Side-chain swaps in a nanobody against a Priestia helix-turn-helix regulator

The target was a helix-turn-helix transcriptional regulator from Priestia, possibly a single domain of the full protein.

Target sequence: MMNKTKKLYSYKRNEKLIQARKGRELTQKQTAAIFGTSRQYICQIERGERRPGPEFAEKLAKFFAMSVQDLR

Starting nanobody (VHH, 124 residues): QVKLEESGGGLVQAGGSLRLSCAASERSSSIFAMAWFRQAPGAEREFVAVIYWKVDTTYYADSVKGRFTISRDNAKVTVYLQMNNLKREDTAVYFCAVQLDPANFLNPRYYDYWGQGTQVTVSS

Predicted starting complex, target first:
Amino acid sequence: MMNKTKKLYSYKRNEKLIQARKGRELTQKQTAAIFGTSRQYICQIERGERRPGPEFAEKLAKFFAMSVQDLR
Amino acid sequence: QVKLEESGGGLVQAGGSLRLSCAASERSSSIFAMAWFRQAPGAEREFVAVIYWKVDTTYYADSVKGRFTISRDNAKVTVYLQMNNLKREDTAVYFCAVQLDPANFLNPRYYDYWGQGTQVTVSS
Repeated sequence: MMNKTKKLYSYKRNEKLIQARKGRELTQKQTAAIFGTSRQYICQIERGERRPGPEFAEKLAKFFAMSVQDLR
Repeated sequence: QVKLEESGGGLVQAGGSLRLSCAASERSSSIFAMAWFRQAPGAEREFVAVIYWKVDTTYYADSVKGRFTISRDNAKVTVYLQMNNLKREDTAVYFCAVQLDPANFLNPRYYDYWGQGTQVTVSS
């Protein structure tokens, strides 16, 4: 199986974001409510299935004390 | 500009309770979060608790979990800190602070407005 290499690497969990959220004792639902978005969108970002847009990435980075590169 | 006015501080014996209040000016629609910080003599200002203004989410420093409760009254644009089972290490000046936009709530530099502080002294 040739592992580009596969798109599976684009679905790596964002462990930094997950730990930042859990360190603040926030559920995905609470986080979504804080930012006015859906729990599913937060879940997809954390699982690496979606990349937040530039504006949302900046908000998340500032809130969680992360770099924007860690979120995109 | 948001003005913050704390009240409710004082002298209390260990094991006692106090309730702090912090009233904000009438621009509540711009508030993202309100928080309490405290500063003991010779120490840096440390985070105590935060409440988000548009949702019922709160967060507490480990040192106060289970003893302190942060709450708000949206109509009065006021945040409260109910402090129970007070200990000598809780002695500090308590400051109310406002964050207008999402930012790291643990870091005092990301708060836009601050109250003047109210003294809490816990005697043994």

The site comprised the target's helical residues R24, Q30, A33, I34, F35, K59, K62 and F63, together with E25, L26 and A65 in loops. The nanobody faced it mainly through CDR2 and CDR3. Numbering is sequential along each chain and follows no antibody scheme.

However believable they appear, all structures and binding effects described here were computed, not measured. Each variant was built on, and compared with, the best design so far, called the incumbent.

(1) Y59Q/Y110Q pushed predicted binding sharply upward and became the incumbent. In CDR2, Y59 had rested against target R24 and E25, whereas Q59 hydrogen-bonded to R24, including its backbone, and touched L26. In CDR3, Q110 only grazed the target K62 that Y110 had contacted. Elsewhere, binder Y52 gained a hydrogen bond to target R24, T57 reached I34 and P102 reached K59, while A103 and F105 lost their packing against target K62 and F63, respectively. The new polar contacts may have helped, but neither swap could be credited alone.

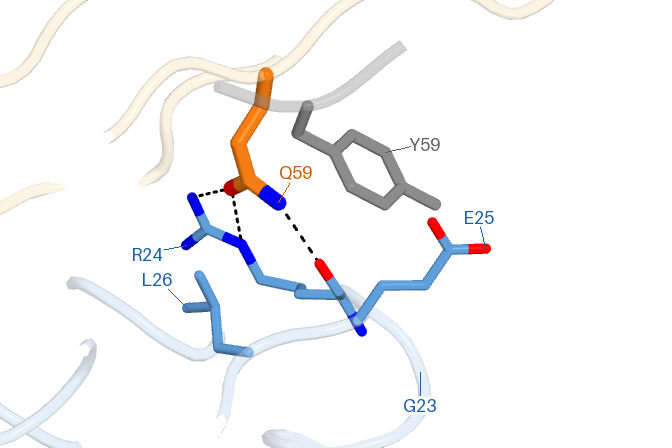
Y59Q beside target R24, E25 and L26, with the old side chain gray, the new one orange and target residues blue. Here and below, any dashes link polar atoms that lie close in one sampled model; the text counts only contacts that most of the models share.

(2) V55I probably impaired binding severely. V55 in CDR2 had lain against target A33 and I34, but the isoleucine variant could not be placed reliably on the target. No contacts were therefore available to explain the effect of one added carbon.

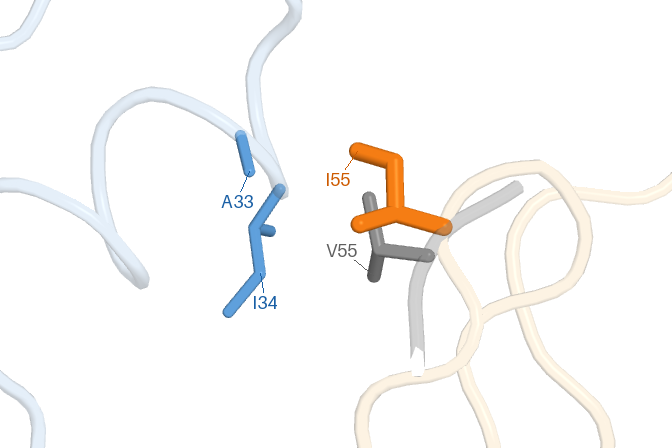
V55I with target A33 and I34.

(3) Q59W versus the incumbent was far weaker in the prediction. The glutamine's hydrogen bonds to target R24 disappeared, and the nanobody adopted a different pose, with W59 against target K59 and K62. The bulky indole was presumably a poor substitute for a slim polar group beside the arginine.

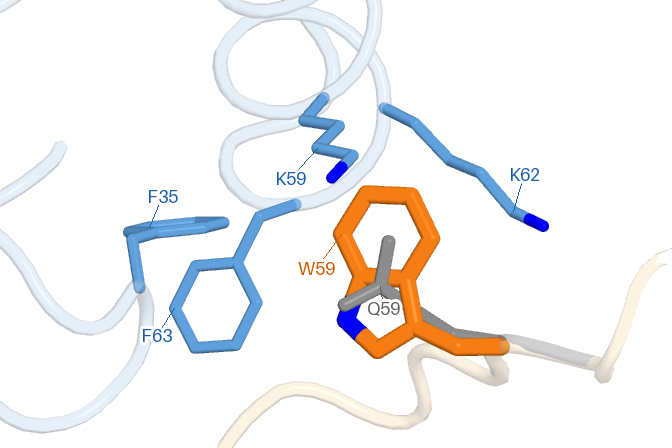
Q59W with target F35, K59, K62 and F63, the old binder laid onto the new pose.

(4) Against the target, the Q59E variant was predicted to perform better than the incumbent, and replaced it. A salt bridge to target R24 took the place of the glutamine's hydrogen bonds to R24 and its contact with L26. Glutamate has nearly the same shape as glutamine, so the gain likely came from pairing a negative charge with the arginine.

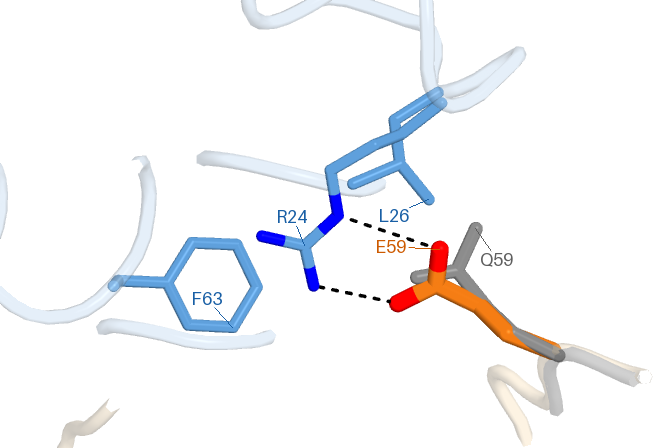
Q59E with target R24, L26 and F63.

(5) The modelled interaction of the T57F variant lost strength against the incumbent. T57 in CDR2 had sat against target Q30 and I34. The phenylalanine kept Q30 but exchanged I34 for L26, suggesting that the ring was too large for the space the threonine occupied.

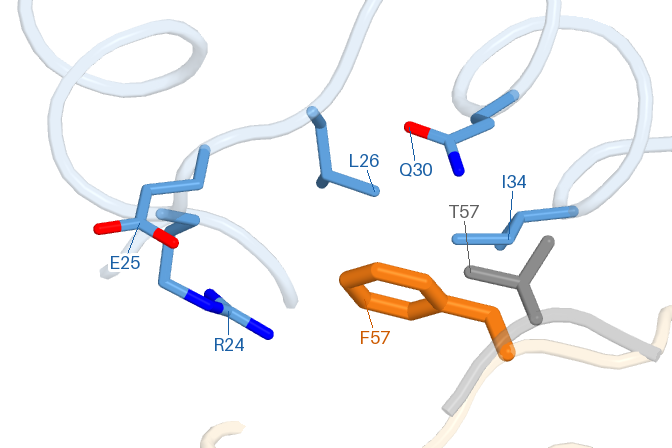
T57F with target R24, E25, L26, Q30 and I34.

(6) T57F/A103G pushed computed binding downward. F57 contacted only target L26, giving up both Q30 and I34, and binder Y52 also lost I34. In CDR3, G103 brushed target K62 and F63 as lightly as the alanine had. T57F had already been unfavorable alone, and the glycine did not rescue it.

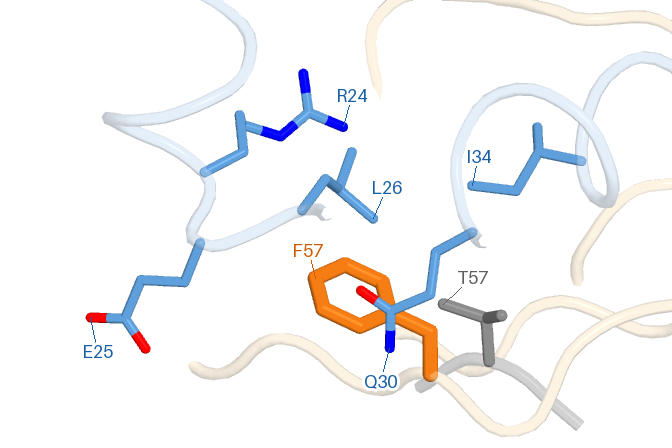
T57F, from the T57F/A103G variant, with target R24, E25, L26, Q30 and I34.

(7) A103L probably weakened binding by a large margin. The alanine had only skimmed target K62 and F63, while the leucine pressed against K62. This closer contact did not account for the loss, although a larger side chain might have disturbed the seating of CDR3.

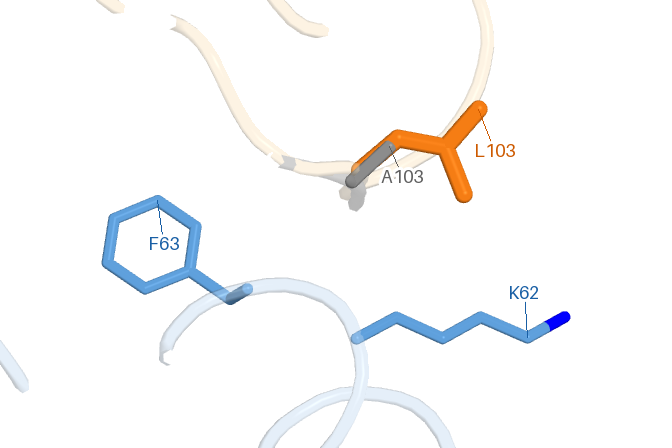
A103L with target K62 and F63.

(8) P102L versus the incumbent was stronger in the prediction and was carried forward. L102 in CDR3 kept the proline's partners, target F35 and K59, but the surroundings shifted. Binder F105 regained target F63 and L106 reached R24. On the other side of the balance, binder F32 lost target F63, V55 lost I34, N104 lost its backbone hydrogen bond with K62, and framework D62 came close to the like-charged target E25. Leucine may have fitted the aromatic F35 better or allowed the loop to relax, but the contacts did not distinguish these explanations.

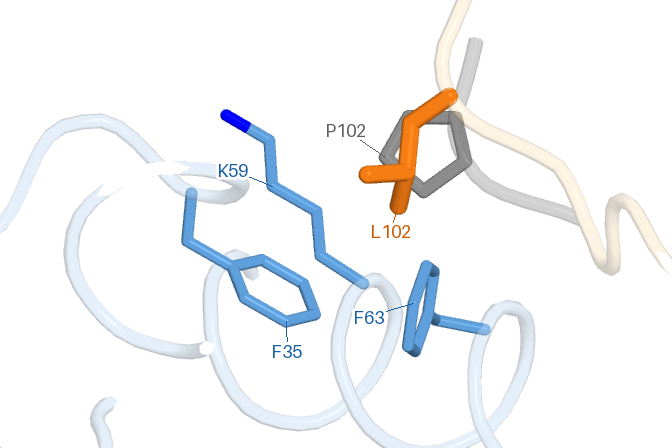
P102L with target F35, K59 and F63.

(9) Against the target, the E59Y/N107D variant was predicted to perform worse than the incumbent. The restored tyrosine lay against target R24 and E25, without the salt bridge or the L26 contact that E59 now made. Position 107 in CDR3 had no lasting target contact as either residue. Binder Y52 lost its hydrogen bond to target R24 and its contact with F63, and T57 lost Q30. Binder N104 instead bonded to R24 and joined L102 against F63, which apparently did not compensate.

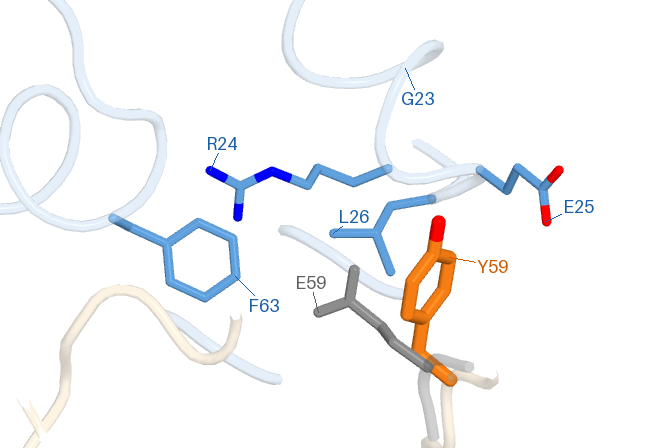
E59Y, from the E59Y/N107D variant, with target R24, E25, L26 and F63.

(10) The modelled interaction of the V55L variant roughly kept the strength of the incumbent, which was retained. V55 touched only target A33 at this stage, and the leucine added I34 without evident benefit. Since leucine and isoleucine are equal in size, the earlier V55I result may have reflected side-chain shape or the different background design.

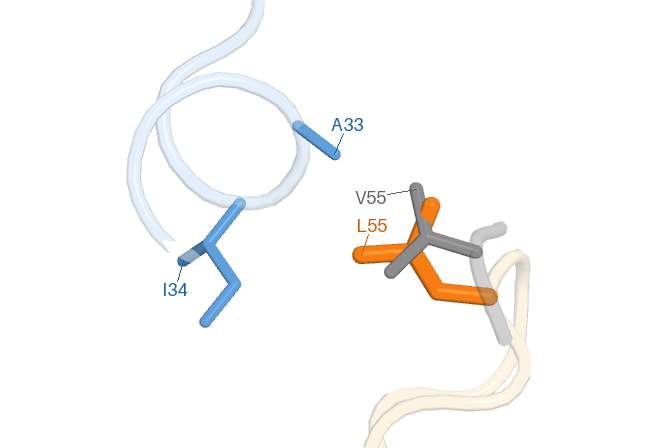
V55L with target A33 and I34.

(11) V55L/L106G pushed predicted binding steeply downward. L55 again met target A33 and I34, but G106 in CDR3 lost the leucine's hold on R24. Binder F105 moved from target F63 to R24, L102 gained I34 and F63, and D62 left the vicinity of E25. Because V55L alone had been neutral, L106G was the likely cause, perhaps by removing nonpolar cover from the arginine and loosening the loop.

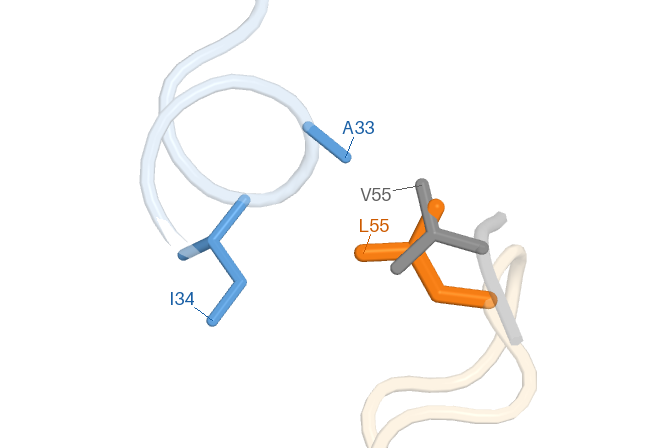
V55L, from the V55L/L106G variant, with target A33 and I34.

(12) T57F, now on the incumbent containing L102, probably impaired binding greatly. The threonine had still contacted target Q30 and I34, whereas the variant yielded no dependable binding arrangement. The cause could not be read from contacts, but the outcome agreed in direction with both earlier F57 variants.

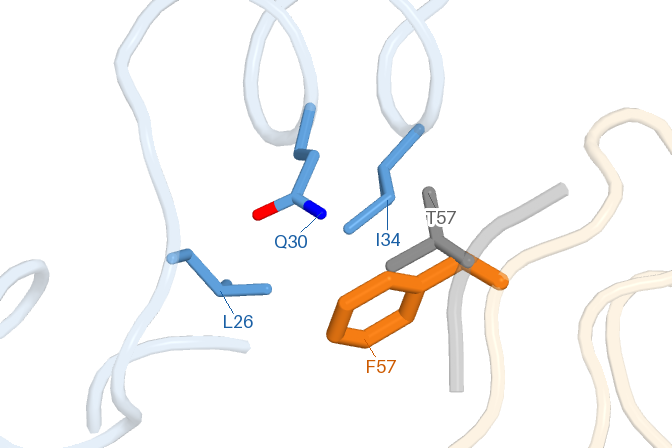
T57F with target L26, Q30 and I34.

(13) Y52M versus the incumbent was much weaker in the computation. Y52 in CDR2 had hydrogen-bonded to target R24 while lying against I34 and F63. Methionine retained only I34, and binder T57 lost target Q30. Tyrosine seemed to suit this position because its hydroxyl and ring could serve polar and hydrophobic neighbors at once.

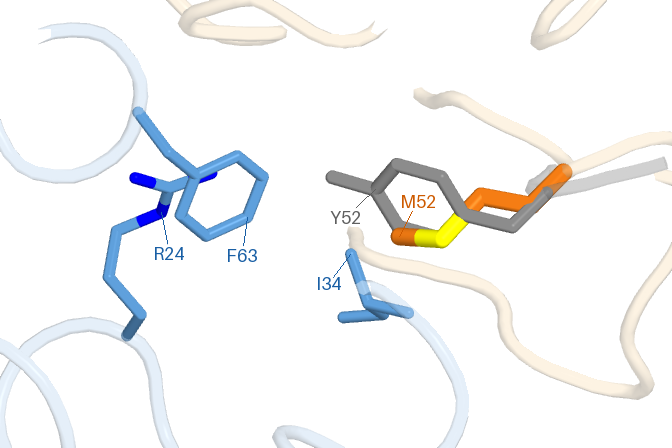
Y52M with target R24, I34 and F63.

(14) Against the target, the E59Y variant was predicted to perform far worse than the incumbent. As in variant 9, the tyrosine traded the R24 salt bridge and L26 contact for packing against target R24 and E25. Binder Y52 again lost R24 and F63, while N104 took up both and L102 reached F63. This isolated the swap and supported a preference for glutamate. The contacts did not clearly explain why the loss had been milder with N107D present.

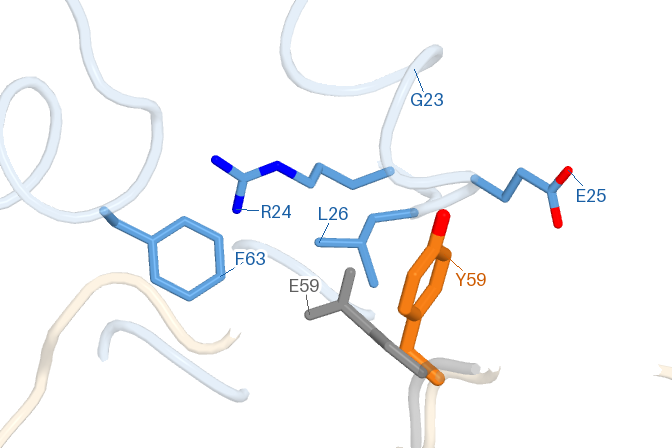
E59Y with target R24, E25, L26 and F63.

(15) The modelled interaction of the N104I variant lost considerable strength against the incumbent. N104 in CDR3 had made only glancing contact with target R24, K62, F63 and A65, and isoleucine remained just as loosely against K62 and F63. So small a change did not explain the loss, though asparagine may have supported a loop conformation that a β-branched residue could not.

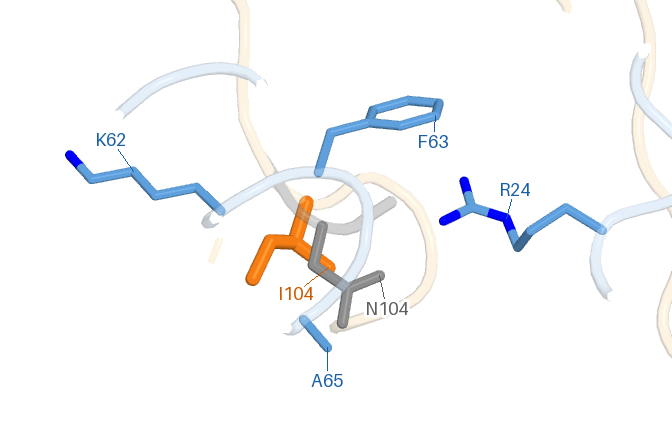
N104I with target R24, K62, F63 and A65.

(16) L106Y pushed computed binding far downward. The tyrosine left target R24 and only grazed A65. Much as with glycine at this position, binder F105 moved from target F63 to R24, L102 gained F63, and D62 drew away from E25. Losses with both a smaller and a larger residue suggested that leucine's fit against the arginine mattered.

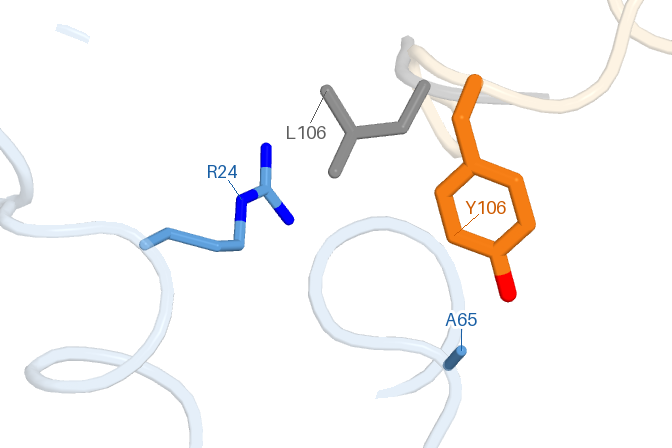
L106Y with target R24 and A65.

The best design overall was variant 8, which carried Y59E/P102L/Y110Q relative to the start. It was predicted to bind far better than the starting nanobody, and its interface was modelled with confidence.

Final sequence: QVKLEESGGGLVQAGGSLRLSCAASERSSSIFAMAWFRQAPGAEREFVAVIYWKVDTTEYADSVKGRFTISRDNAKVTVYLQMNNLKREDTAVYFCAVQLDLANFLNPRQYDYWGQGTQVTVSS

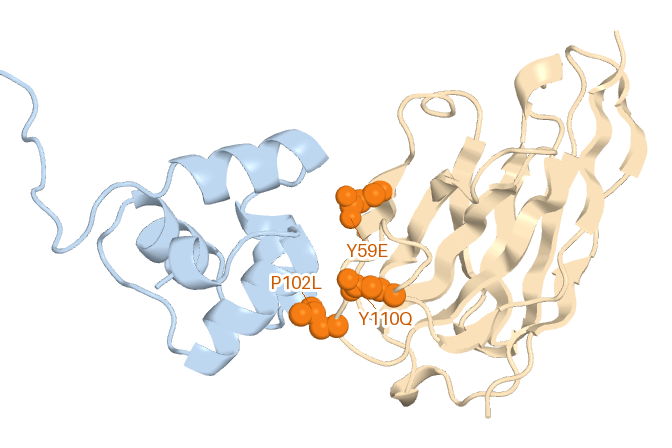
The whole final complex, with the target pale blue, the binder pale orange and the side chains that differ from the start as orange spheres.

The predictions favored a binder that surrounded target R24 with complementary side chains: an acidic E59 for the salt bridge, Y52 for a hydrogen bond and an aliphatic L106 for packing. They also favored covering the target's hydrophobic patch, with binder Y52 against I34 and F63, L102 against F35 and a small T57 between Q30 and I34. Valine or leucine served at binder position 55, beside target A33. Binder F32 on target I34, F105 on F63 and the framework K65 salt bridge to E25 completed the interface but were never varied, and the contribution of Q110 was never isolated.

The predictions disfavored aromatic residues at binder positions 57 and 59, methionine at 52, isoleucine at 55, and glycine or tyrosine at 106. They also argued against placing larger hydrophobic residues at 103 and 104, even though those positions touched the target only lightly.